# Side-chain swaps in a minibinder against a DUF4258 protein

Our target is the DUF4258 domain-containing protein from Salinibacter ruber.

Target sequence: MTSVPYPDNIAYTAHAVQQMDQRGIAKNVVEKALANGEVIEEYETDEEARYLVHWNEEIQQYTRHIHVVAADQAHGRTVVITAYDPRSQADRWSNDFRTRVD

Starting binder: SLLEEKIEEFAEIIAKNLGIDPETAKAALEAIVAELRKITDDEEEIAETLELAINTPAAVEAFEEDVADYLDKLQ

Predicted complex (target, then binder):
Amino acid sequence: MTSVPYPDNIAYTAHAVQQMDQRGIAKNVVEKALANGEVIEEYETDEEARYLVHWNEEIQQYTRHIHVVAADQAHGRTVVITAYDPRSQADRWSNDFRTRVD
Amino acid sequence: SLLEEKIEEFAEIIAKNLGIDPETAKAALEAIVAELRKITDDEEEIAETLELAINTPAAVEAFEEDVADYLDKLQ
Repeated sequence: MTSVPYPDNIAYTAHAVQQMDQRGIAKNVVEKALANGEVIEEYETDEEARYLVHWNEEIQQYTRHIHVVAADQAHGRTVVITAYDPRSQADRWSNDFRTRVD
Repeated sequence: SLLEEKIEEFAEIIAKNLGIDPETAKAALEAIVAELRKITDDEEEIAETLELAINTPAAVEAFEEDVADYLDKLQ
């Protein structure tokens, strides 16, 4: 199980904030995902680790899937690039939203 | 400008992936950026956001959805 070691060192892109607001995803949910979620994809870059985290958010009567796309930057800073509920892209994902269908 | 260069670069990627005209993808992405300008007036930060997304497959897909949703609203 992989987690981000330092959730209070998190920055958000303007796009991430806008999309999270439109999608009803609170920053504290994203921060729980980064702290406790599962890295399901990693992307090679020369400079920064970039990854996709899966998290199940439990809301009173429901469980919601959350995907967070983030990059680890210099000085231990994590930048959230975007966050979304992958059910909006259900045709790209397995039923548990951890594996790409393509 | 750097922002304009990144918009053009990302629009080409999105157009190829969605199978739509590059100018259509560019217009949609420009609309998305215009909304971002209401949150921040720092064009360099917006350009860096696009550059981060361009190199991150899941982020590209999220922007593709945003472009597709914008185009659906026009119809």

Every structure and binding effect here is computed, not measured.

## Trial 1: A59F+F63N

We begin in helix 4 of the starting binder, our template. A59 grazes the target's V69, I81 and T82, while F63 rests on its H15. When A59F+F63N is introduced, predicted binding is greatly weakened. No reliable pose emerges. Perhaps the new ring crowds a tight space, or asparagine cannot cover H15.

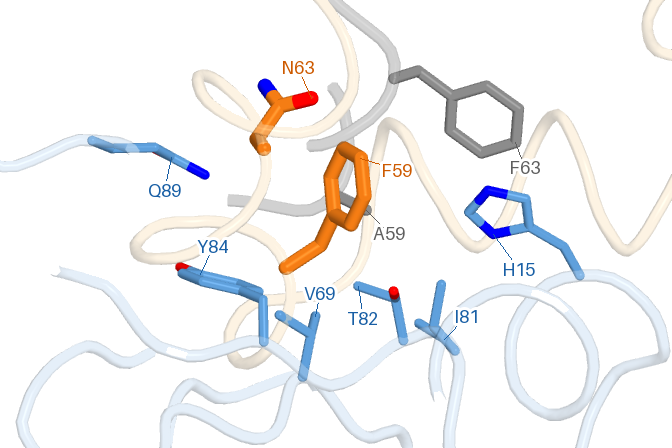
A59F+F63N overlaid on the template's pose, with old side chains gray, new ones orange, and target residues including H15, V69 and I81 blue. Throughout, dashed lines are the polar contacts of just the one model drawn; a bond that most other predictions lack is treated as absent in the text.

## Trial 2: E65H+D66T

Binder E65 hydrogen-bonds to target S88 and Q89, while D66 bonds to target H15 and pairs with R23. The double swap largely spares predicted affinity, and we keep the template. H65 still leans on S88, but T66 only brushes target Q19 and R23, suggesting that these two charges are dispensable.

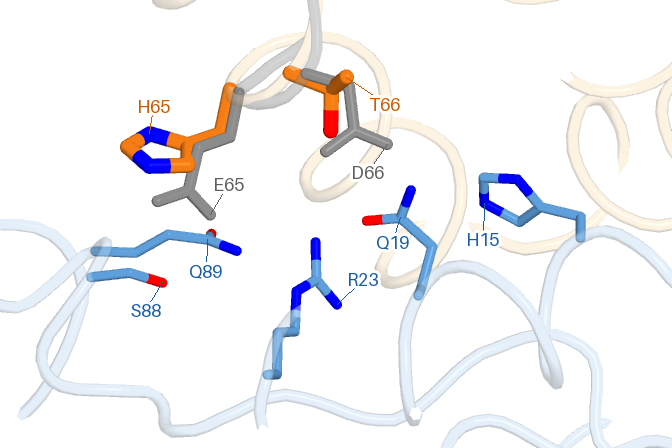
E65H+D66T beside target H15, Q19, R23, S88 and Q89.

## Trial 3: L36N+A58D

L36, in binder helix 2, covers target A14, H15 and Q18, and A58 sits against target Y43 and L52. L36N+A58D is predicted to impair binding. We get no dependable pose, but burying polar groups in place of nonpolar ones plausibly costs them water without supplying new partners.

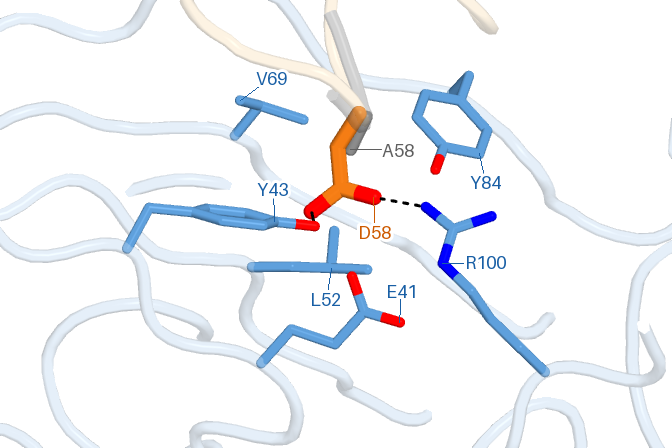
A58D among target E41, Y43, L52 and V69.

## Trial 4: N17I+T56D

N17, in binder helix 1, has no stable target contact. Loop residue T56 nestles against target Y43, R50 and I81, hydrogen-bonding to R50. With both swaps in the template, modelled binding is sharply weakened. The pose is uncertain, but a charge may be poorly tolerated beside I81, even with an arginine nearby.

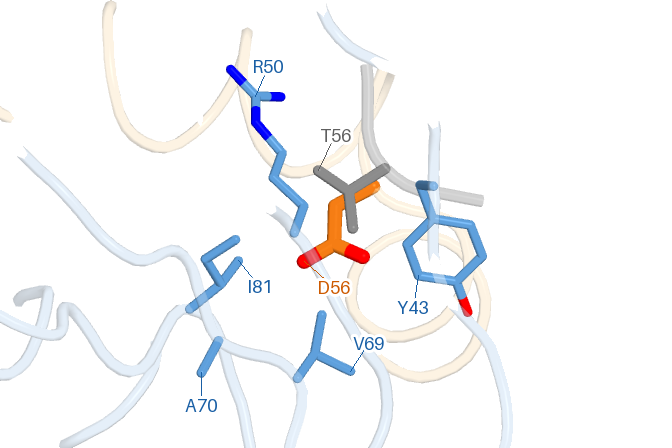
T56D overlaid on the template's pose, near target Y43, R50 and I81.

## Trial 5: I32S+N55Q

Binder I32, in helix 2, skims target Q18, and N55, in helix 3, skims target R50. The pair compromises predicted affinity. Q55 now hydrogen-bonds to R50, while binder T56 and the backbone of binder L52 lose their bonds to it. One new bond may be displacing a better arrangement.

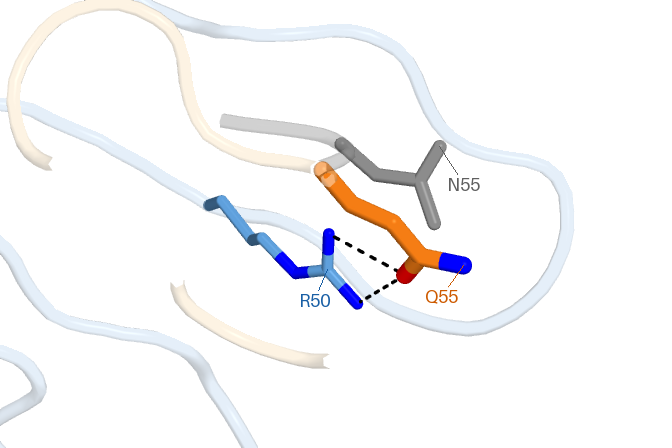
N55Q beside target R50.

## Trial 6: P57D+E61D

P57 starts binder helix 4 against target Y43, and E61 forms salt bridges with target R92 and R100. P57D+E61D is expected to weaken binding. Yet D57 still meets Y43, and D61 keeps both bridges. The contacts offer no clear explanation, though proline's rigidity may matter.

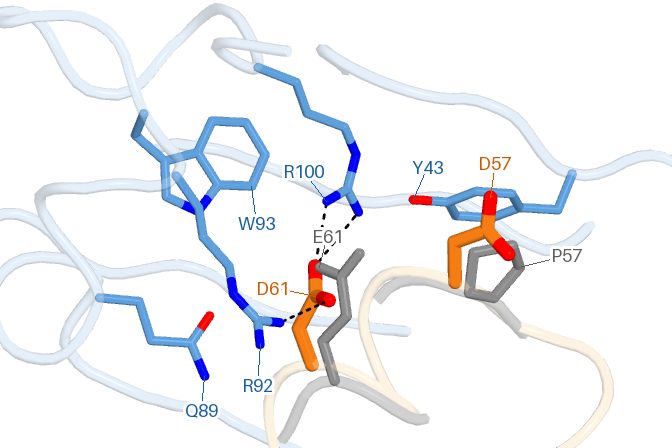
P57D+E61D with target Y43, Q89, R92 and R100.

## Trial 7: T40M+P57V

Binder loop residue T40 just reaches target A14, and P57 lies on target Y43. When these swaps enter the template, predicted binding is weakened. M40 now presses on A14 and V57 retains Y43, so lost contacts don't explain it. Removing proline is the common thread with the previous trial.

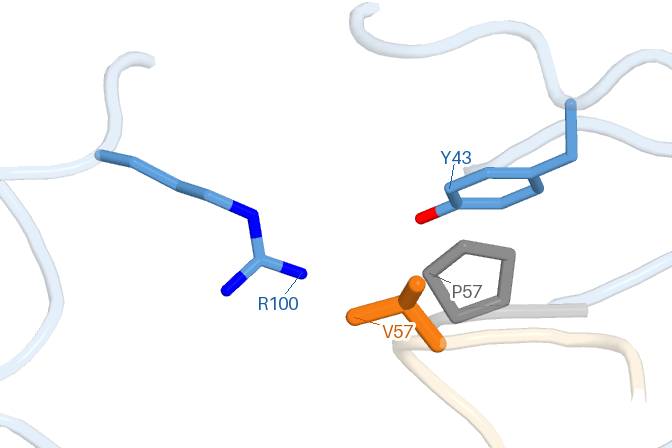
P57V near target Y43 and R100.

## Trial 8: T56W+F63E

We return to binder T56, set among target Y43, R50 and I81, and F63, on target H15. This pair severely compromises computed affinity. No convincing pose remains. Tryptophan may be too large for the site, and glutamate removes the aromatic face offered to H15.

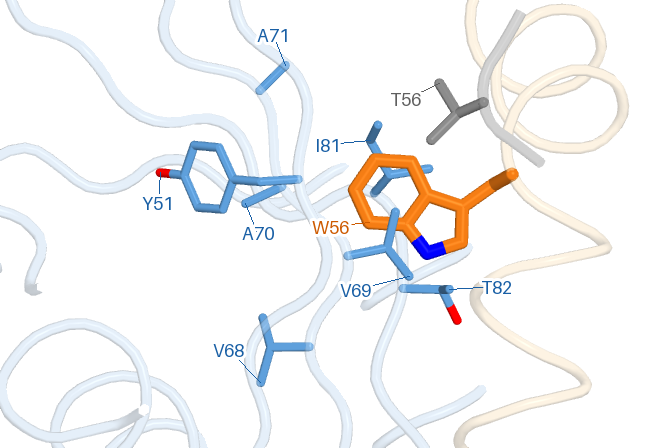
T56W overlaid on the template's pose, near target V69, A70, I81 and T82.

## Trial 9: A62L+E65F

Binder A62 puts its methyl group against target Y84, and E65 bonds to target S88 and Q89. A62L+E65F is predicted to impair binding badly. Without a trustworthy pose, we can only suspect that leucine crowds Y84 or that phenylalanine suits its polar neighbors poorly.

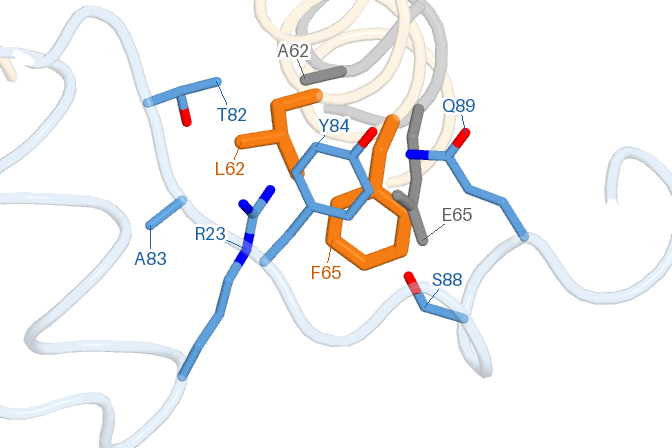
A62L+E65F overlaid on the template's pose, near target Y84, S88 and Q89.

## Trial 10: T49E+E65Q

T49, in binder helix 3, touches target T13, while E65 bonds to target S88 and Q89. When T49E+E65Q is introduced, predicted binding is greatly improved, and this becomes the template.

E49 lies along target T13 and A14 and hydrogen-bonds to the A14 backbone. A14 begins a helix, where exposed backbone NH groups welcome a negative charge, so glutamate may act as a cap. Q65 rests on S88 and Q89. Binder I39 gains target A14 and V17, and D66 trades its bridge with target R23 for a bond to Q19. We cannot divide the credit between the swaps.

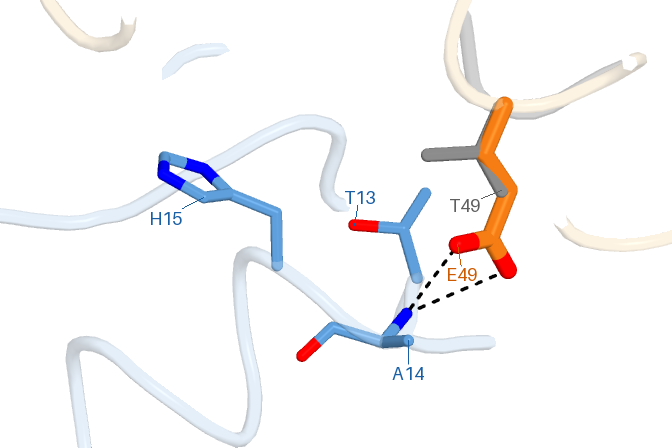
T49E beside target T13, A14 and H15.

## Trial 11: I39V+A58Q

Binder I39, in helix 2, spans target A14, V17 and Q18, and A58 fits against target Y43, L52 and V69. The swaps strongly compromise predicted affinity. V39 keeps only A14. Q58 bonds to target E41 but leaves Y43, and the binder's backbone bond to target R50 disappears. The lost packing seems to outweigh the new polar contacts.

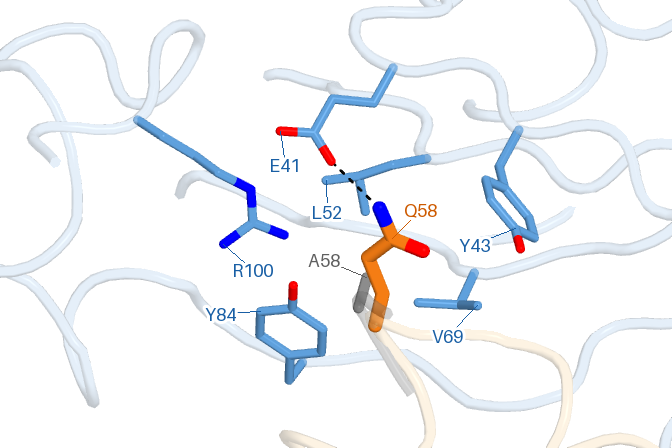
A58Q among target E41, Y43, L52 and V69.

## Trial 12: T40V+D69E

Binder T40 grazes target A14, and D69, in helix 4, has no lasting target partner. T40V+D69E is predicted to improve binding, so both swaps join the template. V40 settles onto A14, E69 forms a salt bridge with target R23, and binder Q65 gains a bond to the target's S88 backbone. A methyl replacing a hydroxyl plausibly suits alanine, while glutamate's extra carbon may supply the reach to R23.

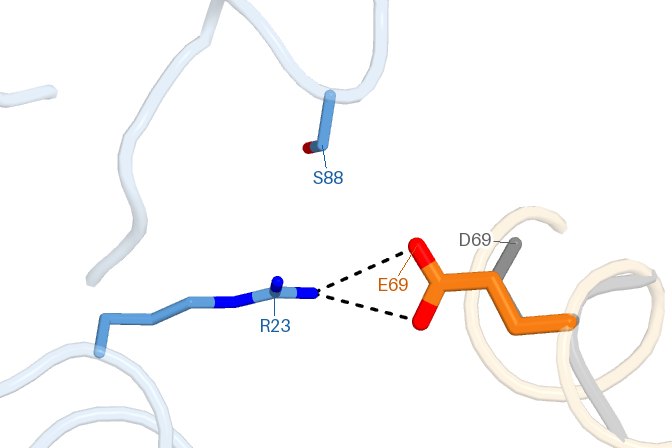
D69E with target R23 and S88.

## Trial 13: I39S+T56L

Binder I39 covers target A14, V17 and Q18, while T56 touches target Y43 and I81 and bonds to R50. With these swaps in place, modelled binding is much weakened. S39 loses hold of the target, and neighboring V40 leaves A14. L56 keeps Y43 and R50 but loses I81 and the hydrogen bond. Both patches appear to loosen.

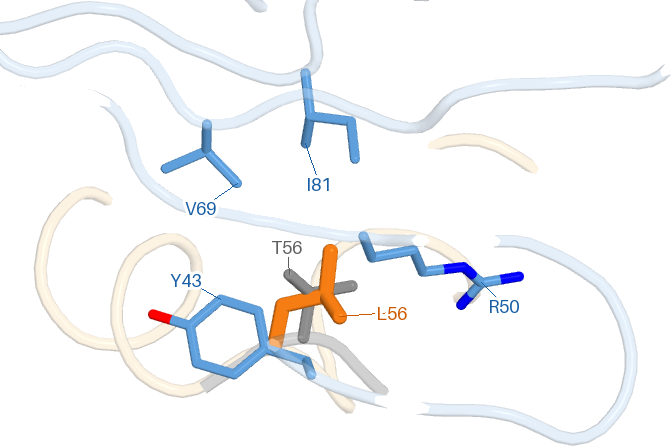
T56L among target Y43, R50, V69 and I81.

## Trial 14: A58L+E64D

Binder A58 tucks against target Y43, L52 and V69, and E64 pairs with target R92. This combination sharply reduces predicted affinity. The shorter D64 loses its bridge, and both L58 and T56 of the binder lose Y43. As with glutamine, extra bulk at 58 may push the binder out of position.

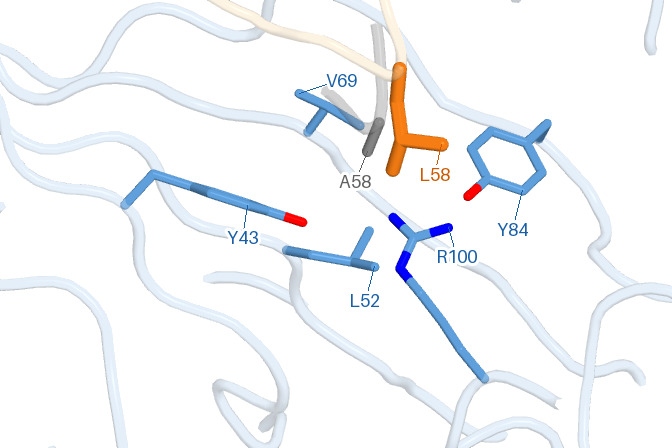
A58L among target Y43, L52, V69 and Y84.

## Trial 15: E49Q+Q65P

Binder E49 and Q65 bond to the target's backbone at A14 and S88, respectively. E49Q+Q65P is expected to impair binding severely. No pose is reliable. A neutral amide may make a poorer cap, and proline likely disrupts the middle of helix 4.

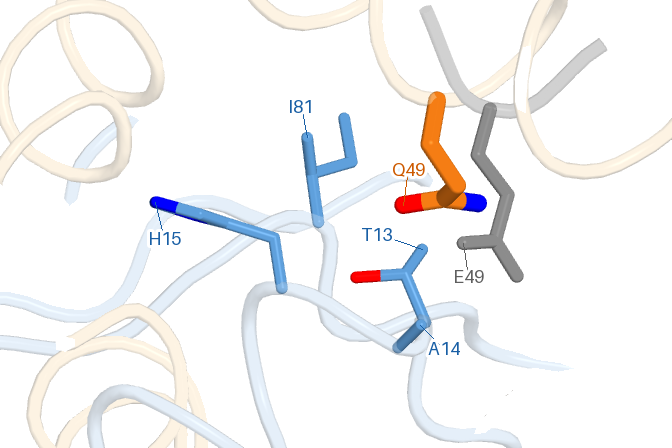
E49Q overlaid on the template's pose, near target T13, A14 and H15.

## Trial 16: E35H+Q65Y

E35, in binder helix 2, brushes target Q18, and Q65 lies on target S88 and Q89. When both are swapped, predicted binding is far weaker. H35 remains peripheral. Y65 keeps the packing but loses the S88 bond, and binder E69 loses target R23. The large ring may disturb this polar edge.

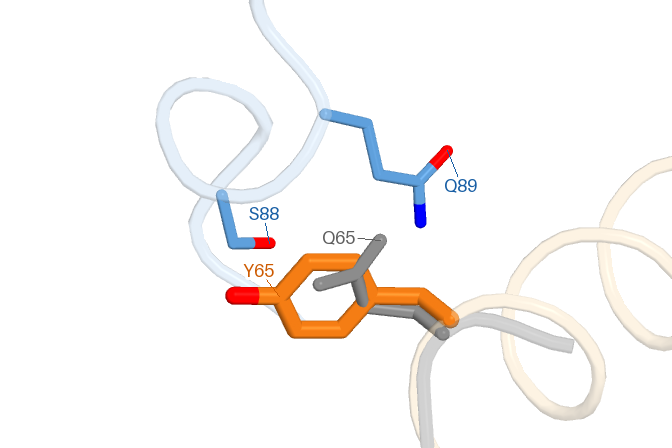
Q65Y beside target S88 and Q89.

## Trial 17: E35N+Q65I

Again we change binder E35, near target Q18, and Q65, on target S88 and Q89. The pair heavily compromises computed affinity. N35 still only skims Q18, I65 keeps just Q89, and binder I39 loses target A14 and V17. A branched, nonpolar residue may fit poorly at 65, though losing E35 could contribute in both trials.

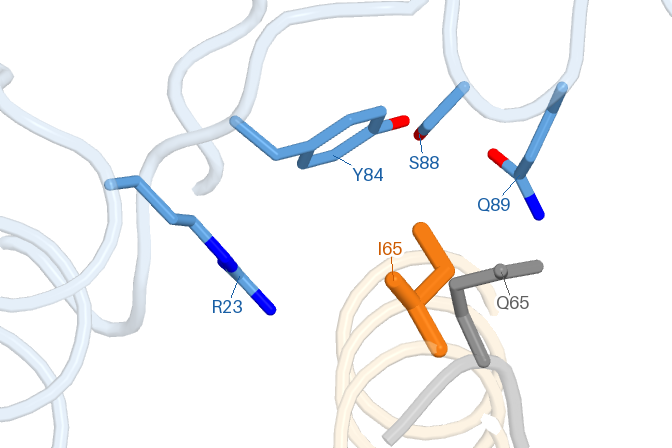
Q65I with target R23, Y84, S88 and Q89.

## T40V+T49E+E65Q+D69E

The best design carries the swaps from trials 10 and 12. It is predicted to bind far better than the start, with a confidently modelled interface.

Final binder: SLLEEKIEEFAEIIAKNLGIDPETAKAALEAIVAELRKIVDDEEEIAEELELAINTPAAVEAFEQDVAEYLDKLQ

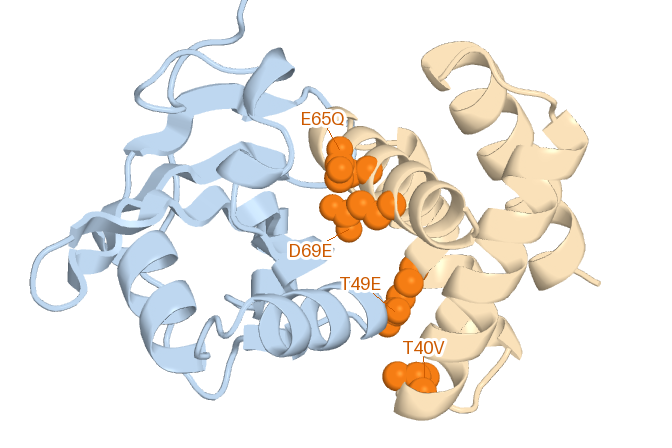
The whole complex, with the target pale blue, the binder pale orange, and the side chains of T40V+T49E+E65Q+D69E as orange spheres.

So what does this target want? Around its helix beginning at A14, the predictions favor nonpolar binder residues L36, I39, V40 and F63, with E49 capping the helix. In the center, they favor a compact set: T56 and the binder's L52 backbone bonding to target R50, P57 and A58 against target Y43, and A62 against target Y84.

Along the polar edge, they favor binder glutamates at 61, 64 and 69 to reach target R92, R100 and R23, with glutamine at 65 beside target S88 and Q89.

Because the swaps come in pairs, each positional rule is an inference. Still, the predictions argue against bulk or charge at binder positions 56 and 58, enlarging 62, shortening 39, removing P57, polar residues at 36 and 63, and proline or large hydrophobic side chains at 65.